Target: Toprim domain-containing protein from unclassified Candidatus Bathyarchaeota.

Target sequence: MSETRKRDALERLKLLLSEVERSVDLVLVEGPRDVEALRYLGYAGEVATCNRFCVNDAELAETISSENERVLVLTDFDEEGSELNTRFSELLEHMGVTVEKAFRGEVARLMAALEVYVVEALDNVSESLSDVY

Starting nanobody, numbered sequentially along the chain: QVQLQESGGGLVQAGGSLRLSCTASGRTSDIDETGWFRQAPGKDREFVAAISSDGSKTDNAGSVKGRFTISRDNAKNTVYLQMNSLKPEDTAVYYCAAIVPDVGSSRVFENYWGQGTQVTVSS

Structure prediction before any mutation:
Amino acid sequence: MSETRKRDALERLKLLLSEVERSVDLVLVEGPRDVEALRYLGYAGEVATCNRFCVNDAELAETISSENERVLVLTDFDEEGSELNTRFSELLEHMGVTVEKAFRGEVARLMAALEVYVVEALDNVSESLSDVY
Amino acid sequence: QVQLQESGGGLVQAGGSLRLSCTASGRTSDIDETGWFRQAPGKDREFVAAISSDGSKTDNAGSVKGRFTISRDNAKNTVYLQMNSLKPEDTAVYYCAAIVPDVGSSRVFENYWGQGTQVTVSS
């Protein structure tokens, strides 16, 4: 498979994350490894994780909605992550938050071009492609 | 760093009881939540129960509600899972996990995991 296509997808993903940073108040991810991956790609905006045990999804969504108006839900693109995306998107929208679904779709497309489906894998893939230079 | 040590697993007949313990060491004052998860062979790890550091909040998975009770003893840095009315389908490796806020963030949380303890429920 073309390394050039993967490098292009990675550069587009970094640009997209810069646009996300200017456009949303918060990115919601599953856990701290996802935060690390986003930081590695240059995302400097606000991030929250949903890896809580006793704080149920509705309580977390309520806290998010009280402080944020525009949110990107960026859970993984496997079955579990897609279920979380649906659940949090519905909760947040019900509470008046604008959920940025187009950004999630663009991330999905670019991650598929990189042949990864979990957000935490992005730092390893990015590092691997950089070493080719 | 937080280290978690599970104990209390073993073999028990259906209908019996076991009490699992999870003892924390290291930066125990930073722990915000402690929970139990389990993983049966060939299945994904699933949530069992959790308790907040002050004990004010608990949650149980529907499959164990009414049978399992989570509690804590802060003086001993220990969280307990009392498992009653055990069934063969409760057979799994049980993992203790802790949630700790990441330094410099009020919204990002780290997970720490124990090694797991085997619970086997025979018919």
């Amino acid at each position: 498979m073309s390394e050039t296509r993967k490098r292009d997808a990675l550069e587009r993903l970094k640009l997209l994350l810069s646009e996300v940073e200017r456009s949303v108040d918060l990115v919601l991810v599953e856990g701290p490894r996802d935060v690390e991956a986003l930081r590695y790609l240059g995302y400097a905006g606000e991030v929250a994780t949903c890896n809580r045990f006793c704080v149920n999804d509705a309580e977390l969504a309520e806290t998010i909605s009280s402080e944020n108006e525009r949110v990107l839900v960026l859970t993984d693109f496997d079955e579990e992550g897609s279920e979380l995306n649906t659940r949090f998107s519905e909760l947040l929208e019900h509470m008046g938050v604008t959920v940025e679904k187009a950004f999630r779709g663009e991330v999905a497309r670019l991650m598929a071009a990189l042949e990864v489906y979990v957000v935490e894998a992005l730092d390893n893939v990015s590092e691997s492609l950089s070493d080719v230079y | 760093q937080v280290q978690l040590q599970e104990s209390g697993g073993g073999l028990v007949q259906a209908g019996g009881s076991l009490r699992l313990s999870c003892t924390a060491s290291g930066r125990t004052s930073d722990i915000d939540e402690t929970g139990w998860f389990r993983q049966a062979p060939g299945k994904d790890r699933e949530f069992v129960a959790a308790i907040s550091s002050d004990g004010s909040k608990t949650d149980n998975a529907g499959s164990v509600k009414g049978r399992f009770t989570i509690s804590r003893d802060n003086a001993k840095n220990t969280v307990y899972l009392q498992m009653n009315s055990l069934k063969p389908e409760d057979t799994a490796v049980y993992y203790c996990a802790a949630i700790v806020p990441d330094v410099g963030s009020s919204r990002v949380f780290e997970n720490y995991w124990g090694q797991g303890t085997q619970v086997t429920v025979s018919s």

All structures and binding outcomes described here are computed predictions, not measurements.

## Step 1: E110D

Problem: What does E110D do in the binder's CDR3 loop?

Solution: Predicted affinity stays about the same. Binder E110 rests against target P32, near the like charge of target E36. The shorter aspartate avoids that charge but only grazes P32, so the effects may cancel. The starting design is kept.

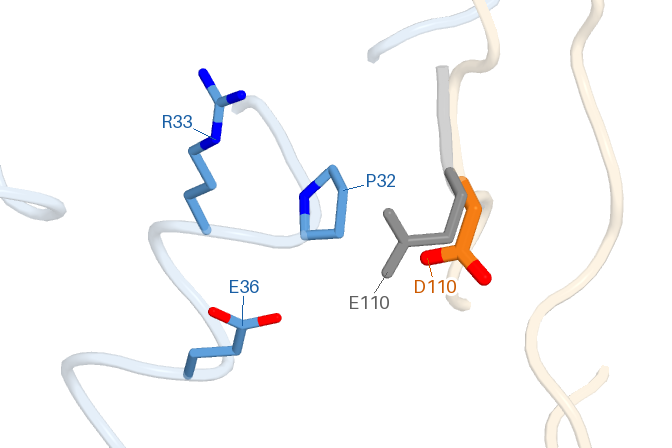
E110D beside target P32, R33 and E36, with the old side chain gray, the new one orange and target residues blue. In every panel, a dashed line is a polar contact in that particular model; the text follows the consensus of the predictions, so the two can differ.

## Step 2: I51L

Problem: Does I51L in CDR2 make a difference?

Solution: The variant performs much like the starting design in silico and is not adopted. Both side chains only brush target C54, so rearranging the branch probably changes little at the interface.

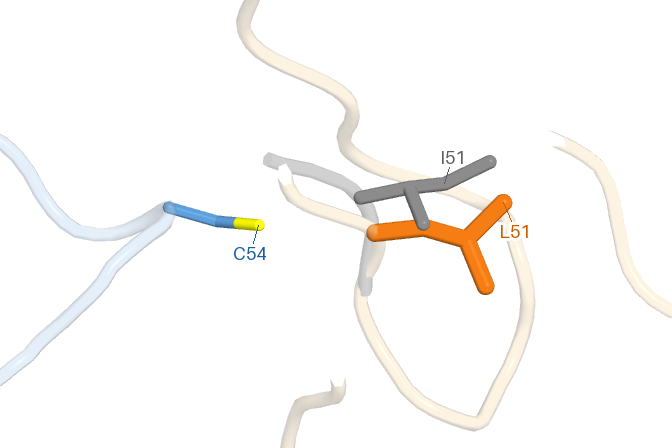
I51L beside target C54.

## Step 3: D59E and F109L

Problem: How do D59E in CDR2 and F109L in CDR3 fare together?

Solution: The pair is predicted to impair binding and is dropped. Binder position 59 goes from grazing target F53 to lying against C54, while binder L109 keeps the backbone hydrogen bonds to target T49 and N51 and the contact with R52. Elsewhere, binder I99 gains contact with target R52, but binder D32 loses its salt bridge to that arginine and binder V108 leaves target T49. These losses may outweigh the gains, though neither substitution can be singled out.

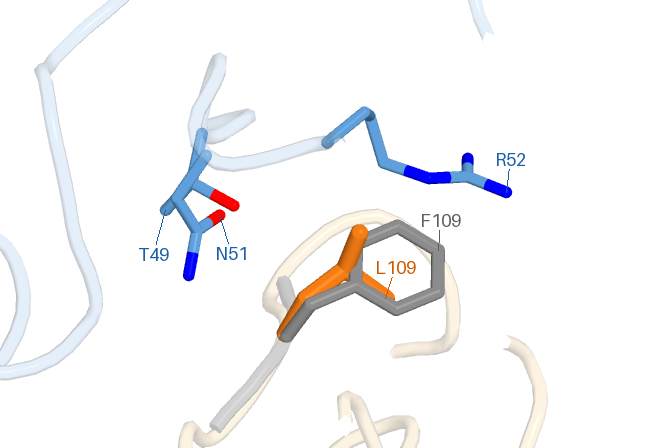
F109L with target T49, N51 and R52.

## Step 4: K57S

Problem: What follows from K57S in CDR2?

Solution: Predicted affinity falls. Binder K57 forms a salt bridge with target E59, whereas the short, neutral serine merely skims target C54. Losing the charge pair is the likely cost, and lysine stays.

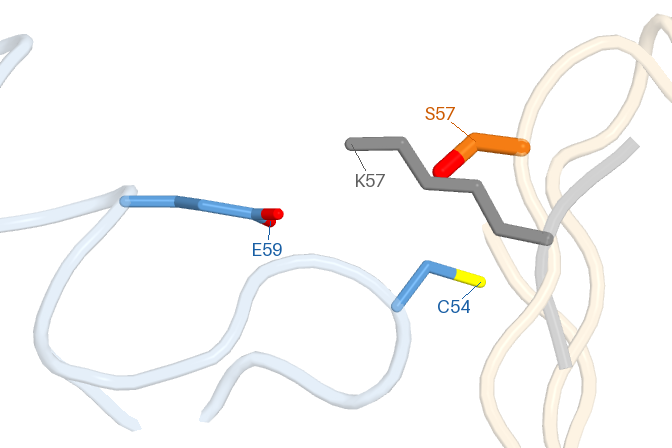
K57S with target C54 and E59.

## Step 5: E33T

Problem: How does the design respond to E33T in CDR1?

Solution: It is expected to be a far weaker binder. Binder E33 forms a salt bridge with target R52, hydrogen-bonds to the backbone of target F53 and C54, and lies against both. With threonine, no reliable bound arrangement emerges, probably because it lacks the charge and reach for these roles. Glutamate is retained.

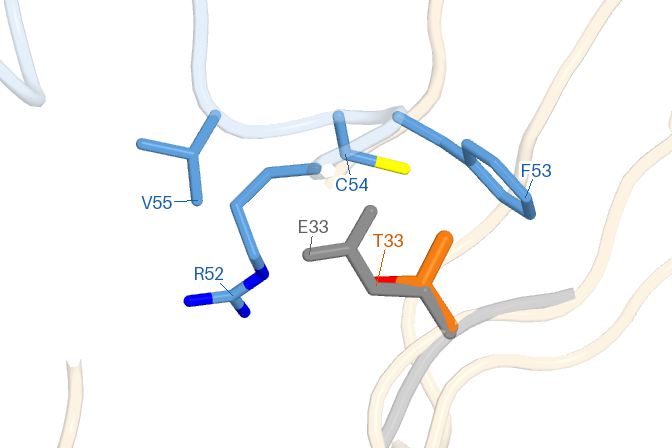
E33T laid onto the earlier design's pose, with target R52, F53, C54 and V55.

## Step 6: E33Y and F109N

Problem: What happens when E33Y in CDR1 accompanies F109N in CDR3?

Solution: The variant underperforms severely in silico and is discarded. It cannot be placed on the target with confidence, so its contacts are unknown. Tyrosine removes the charge that pairs with target R52, and asparagine removes the ring that leans on it. Step 5 suggests that losing binder E33 could suffice, but the two effects are not separated here.

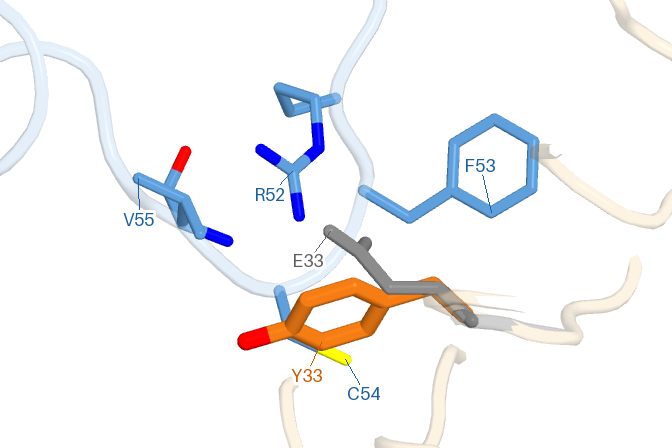
E33Y superimposed on the earlier design's pose, near target R52, F53, C54 and V55.

## Step 7: D32P and S52R

Problem: What is the effect of D32P in CDR1 with S52R in CDR2?

Solution: A weaker binder is expected, so neither is kept. Binder D32 has a salt bridge to target R52, and proline makes no lasting contact in its place. The binder's new arginine rests on target C54, which serine hardly reaches. That gain may not repay the lost charge pair, although proline could also strain the loop.

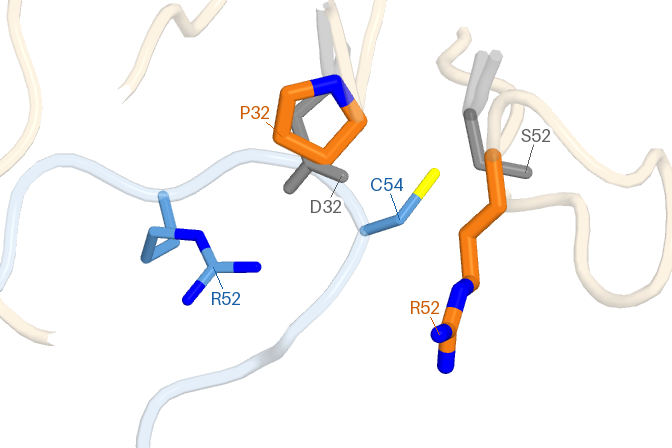
S52R and D32P with target R52 and C54.

## Step 8: F109W

Problem: How does a larger ring, F109W, fare in CDR3?

Solution: It is predicted to impair binding, and phenylalanine stays. Tryptophan preserves the backbone hydrogen bonds to target T49 and N51 and the packing against target R52, which binder I99 now also touches. These contacts do not explain the decline.

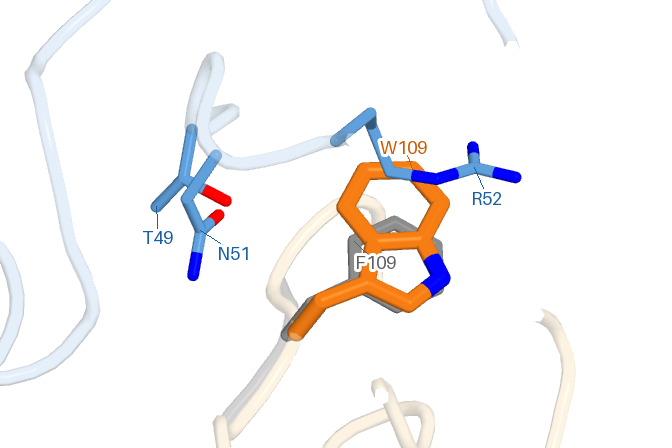
F109W with target T49, N51 and R52.

## Step 9: I99L

Problem: What comes of I99L in CDR3?

Solution: Predicted affinity rises, making this the best design so far. Isoleucine lies against target F53, while leucine reaches both F53 and R52. The two are equal in size, but leucine branches farther from the backbone, which seems to fit this surface better.

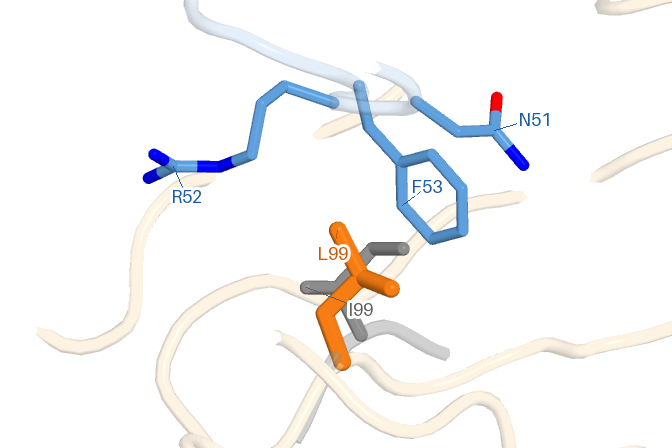
I99L with target N51, R52 and F53.

## Step 10: D30S

Problem: With I99L carried forward, does D30S in CDR1 matter?

Solution: Predicted affinity is essentially unchanged, and the substitution is left out. Neither aspartate nor serine holds a steady contact with the target, so this charge appears to contribute little.

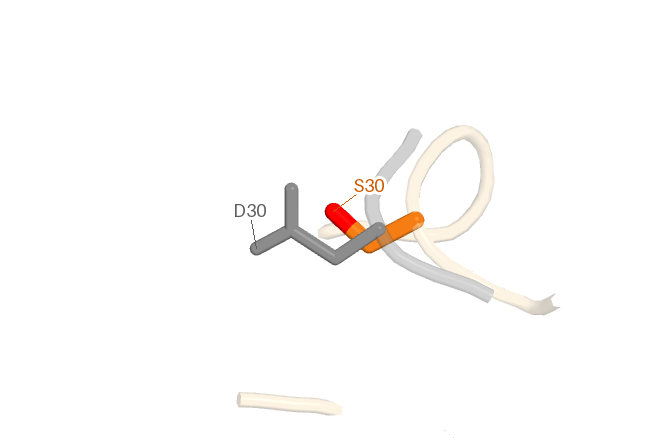
D30S, with no target residue close enough to be drawn.

## Step 11: I51G and L99K

Problem: What do I51G in CDR2 and L99K in CDR3 do together?

Solution: Predicted affinity falls sharply, and both are rejected. Binder position 51 still grazes target C54. Lysine keeps the contacts with target R52 and F53 and adds a hydrogen bond to the backbone of target N51, while binder D59 settles against target C54. The contacts alone do not account for the loss. Burying a charge may be costly, or glycine may loosen the nanobody's fold.

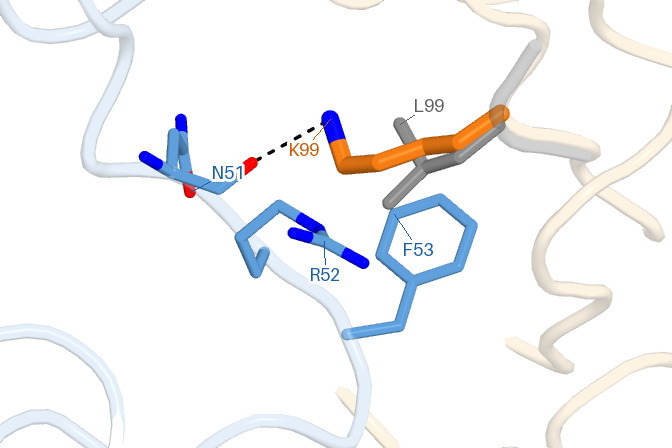
L99K with target N51, R52 and F53.

## Step 12: G35L and L99I

Problem: How does G35L in CDR1 fare alongside the CDR3 reversal L99I?

Solution: This variant is expected to be a much weaker binder and is set aside. No dependable pose is found. Beforehand, binder G35 just touches target F53, and binder L99 lies against target R52 and F53. Since the starting design docks with I99, G35L is the likely cause of the lost pose, perhaps by filling space that the target's ring needs.

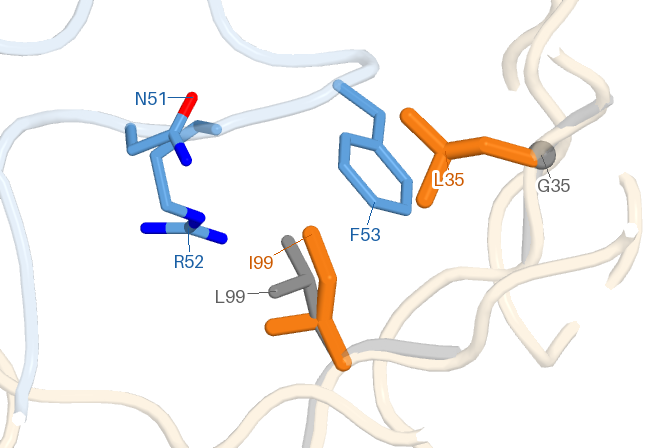
L99I and G35L laid onto the earlier design's pose, with target N51, R52 and F53.

## Step 13: R107L

Problem: What does R107L do in CDR3?

Solution: It outperforms the best design so far in silico and is carried forward. Arginine touches target L26 and A48 and forms salt bridges with E46 and E67. Leucine gives up L26 and the bridges but keeps A48 and the backbone pairing with target T49, and binder V108 gains contact with target V47. A compact nonpolar side chain may seat the loop better along this strand, and exposed salt bridges often yield little because water competes for the charges.

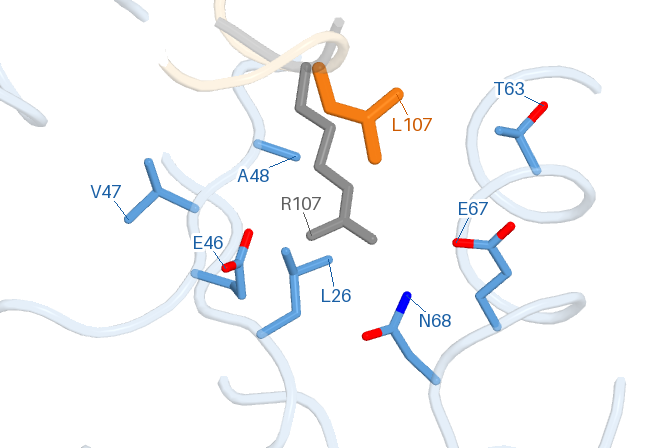
R107L among target L26, E46, V47, A48, T63 and E67.

## Step 14: E33D and V108I

Problem: What results from E33D in CDR1 plus V108I in CDR3?

Solution: The pair is predicted to impair binding greatly and is not kept. Aspartate still lies against target F53 and C54 and bonds to the C54 backbone, but loses the salt bridge to R52 and the hydrogen bond to F53. Isoleucine retains target V35 and V47 but loses T49. The shorter acid probably lacks the necessary reach, though either substitution may contribute.

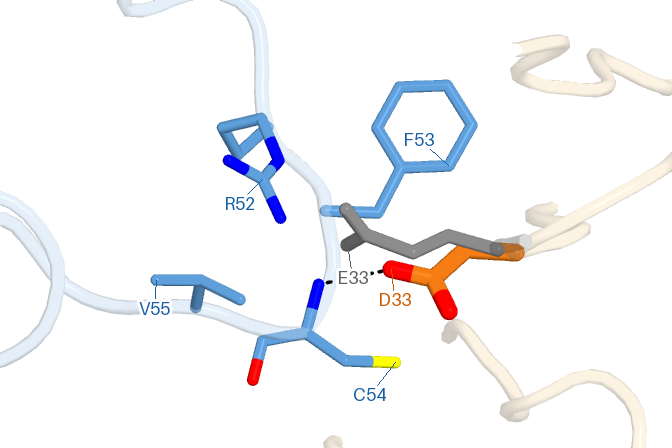
E33D with target R52, F53, C54 and V55.

## Step 15: S106R and E110Q

Problem: How does the design respond to S106R and E110Q, both in CDR3?

Solution: It is expected to be a stronger binder and becomes the best design so far. Binder S106 has no stable partner, whereas arginine forms a salt bridge with target E67, on a helix. Glutamine keeps the contact with target P32 without placing a negative charge near target E36, and binder L107 now also meets target T63. Both substitutions plausibly suit these acidic surroundings, but their shares are unknown.

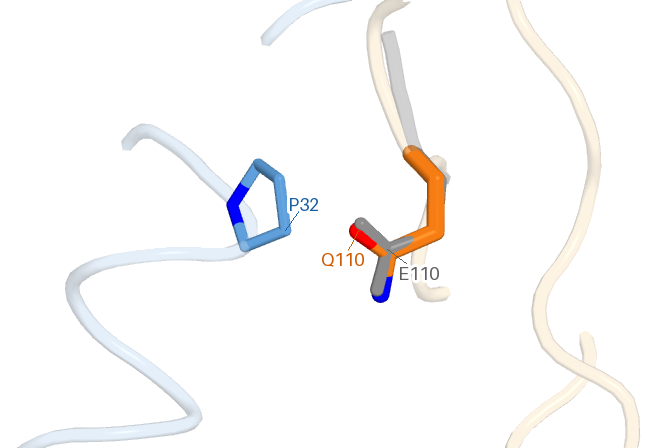
E110Q beside target P32.

## Step 16: A50L and L107V

Problem: What happens with A50L in CDR2 and L107V in CDR3?

Solution: Predicted affinity falls steeply, so both are dropped. The variant has no trustworthy pose. Before the change, binder A50 touches target F53, and binder L107 touches target A48 and T63 while its backbone bonds to T49. Leucine might crowd the target's ring, or valine might fall short of its neighbors; this step cannot distinguish the two.

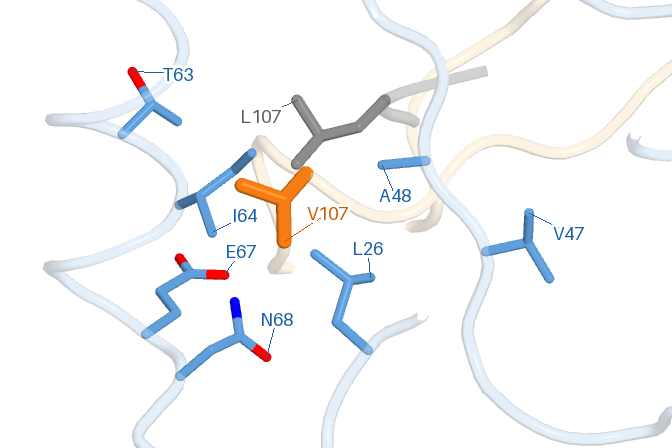
L107V among target L26, V47, A48, T63 and E67.

## Step 17: L99P

Problem: What is the effect of L99P in CDR3?

Solution: It underperforms by a wide margin in silico, and leucine stays. Binder L99 lies against target N51, R52 and F53, but the proline variant docks differently, with this position meeting target E3, T4 and R7. Proline's short ring and restricted backbone probably disrupt the original fit.

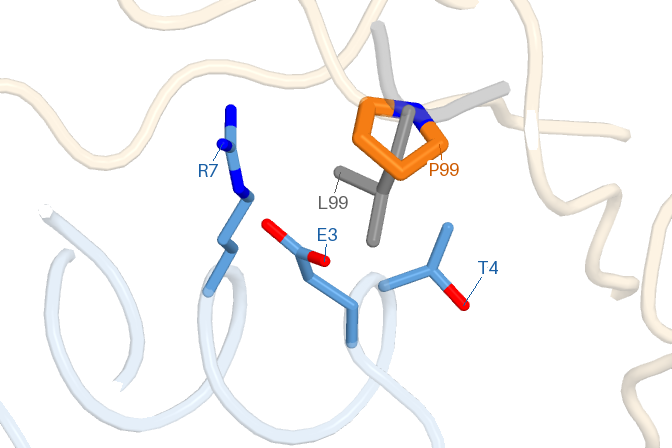
L99P with target E3, T4 and R7, the old binder laid onto the new pose.

## The resulting design

The best design overall carries I99L, S106R, R107L and E110Q. It is expected to be a far stronger binder than the starting nanobody, and its interface is modelled with confidence.

Final sequence: QVQLQESGGGLVQAGGSLRLSCTASGRTSDIDETGWFRQAPGKDREFVAAISSDGSKTDNAGSVKGRFTISRDNAKNTVYLQMNSLKPEDTAVYYCAALVPDVGSRLVFQNYWGQGTQVTVSS

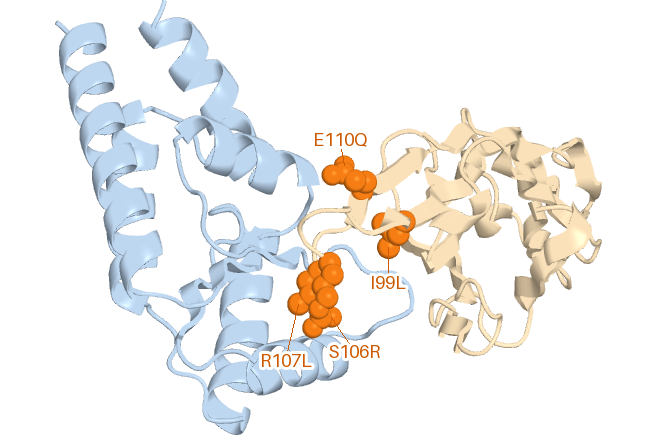
The whole final complex, with the target pale blue, the binder pale orange and side chains that differ from the start as orange spheres.

## What does this target want from a binder?

The predictions favor a close fit around the target loop from N51 to C54. Binder E33 appears central, with the charge and length to engage both target R52 and the loop's backbone. Binder F37, A50, A97 and L99 surround target F53, and leucine does best among the residues tried at 99. Nearby, the favored designs keep an acid at binder 32 for target R52, lysine at binder 57 for target E59, phenylalanine at binder 109, and a hydrogen bond from binder N111 to target N51.

Along the target strand from V47 to T49, the predictions favor backbone hydrogen bonding supported by nonpolar binder L107 and V108. They also favor binder R106 together with neutral Q110, near target E67 and E36 respectively.

They argue against replacing binder E33, K57 or F109, and against proline at binder 99. Bulk at binder 35 also looks harmful. Bulk at 50 and lysine at 99 are best avoided too, though that evidence comes only from paired substitutions.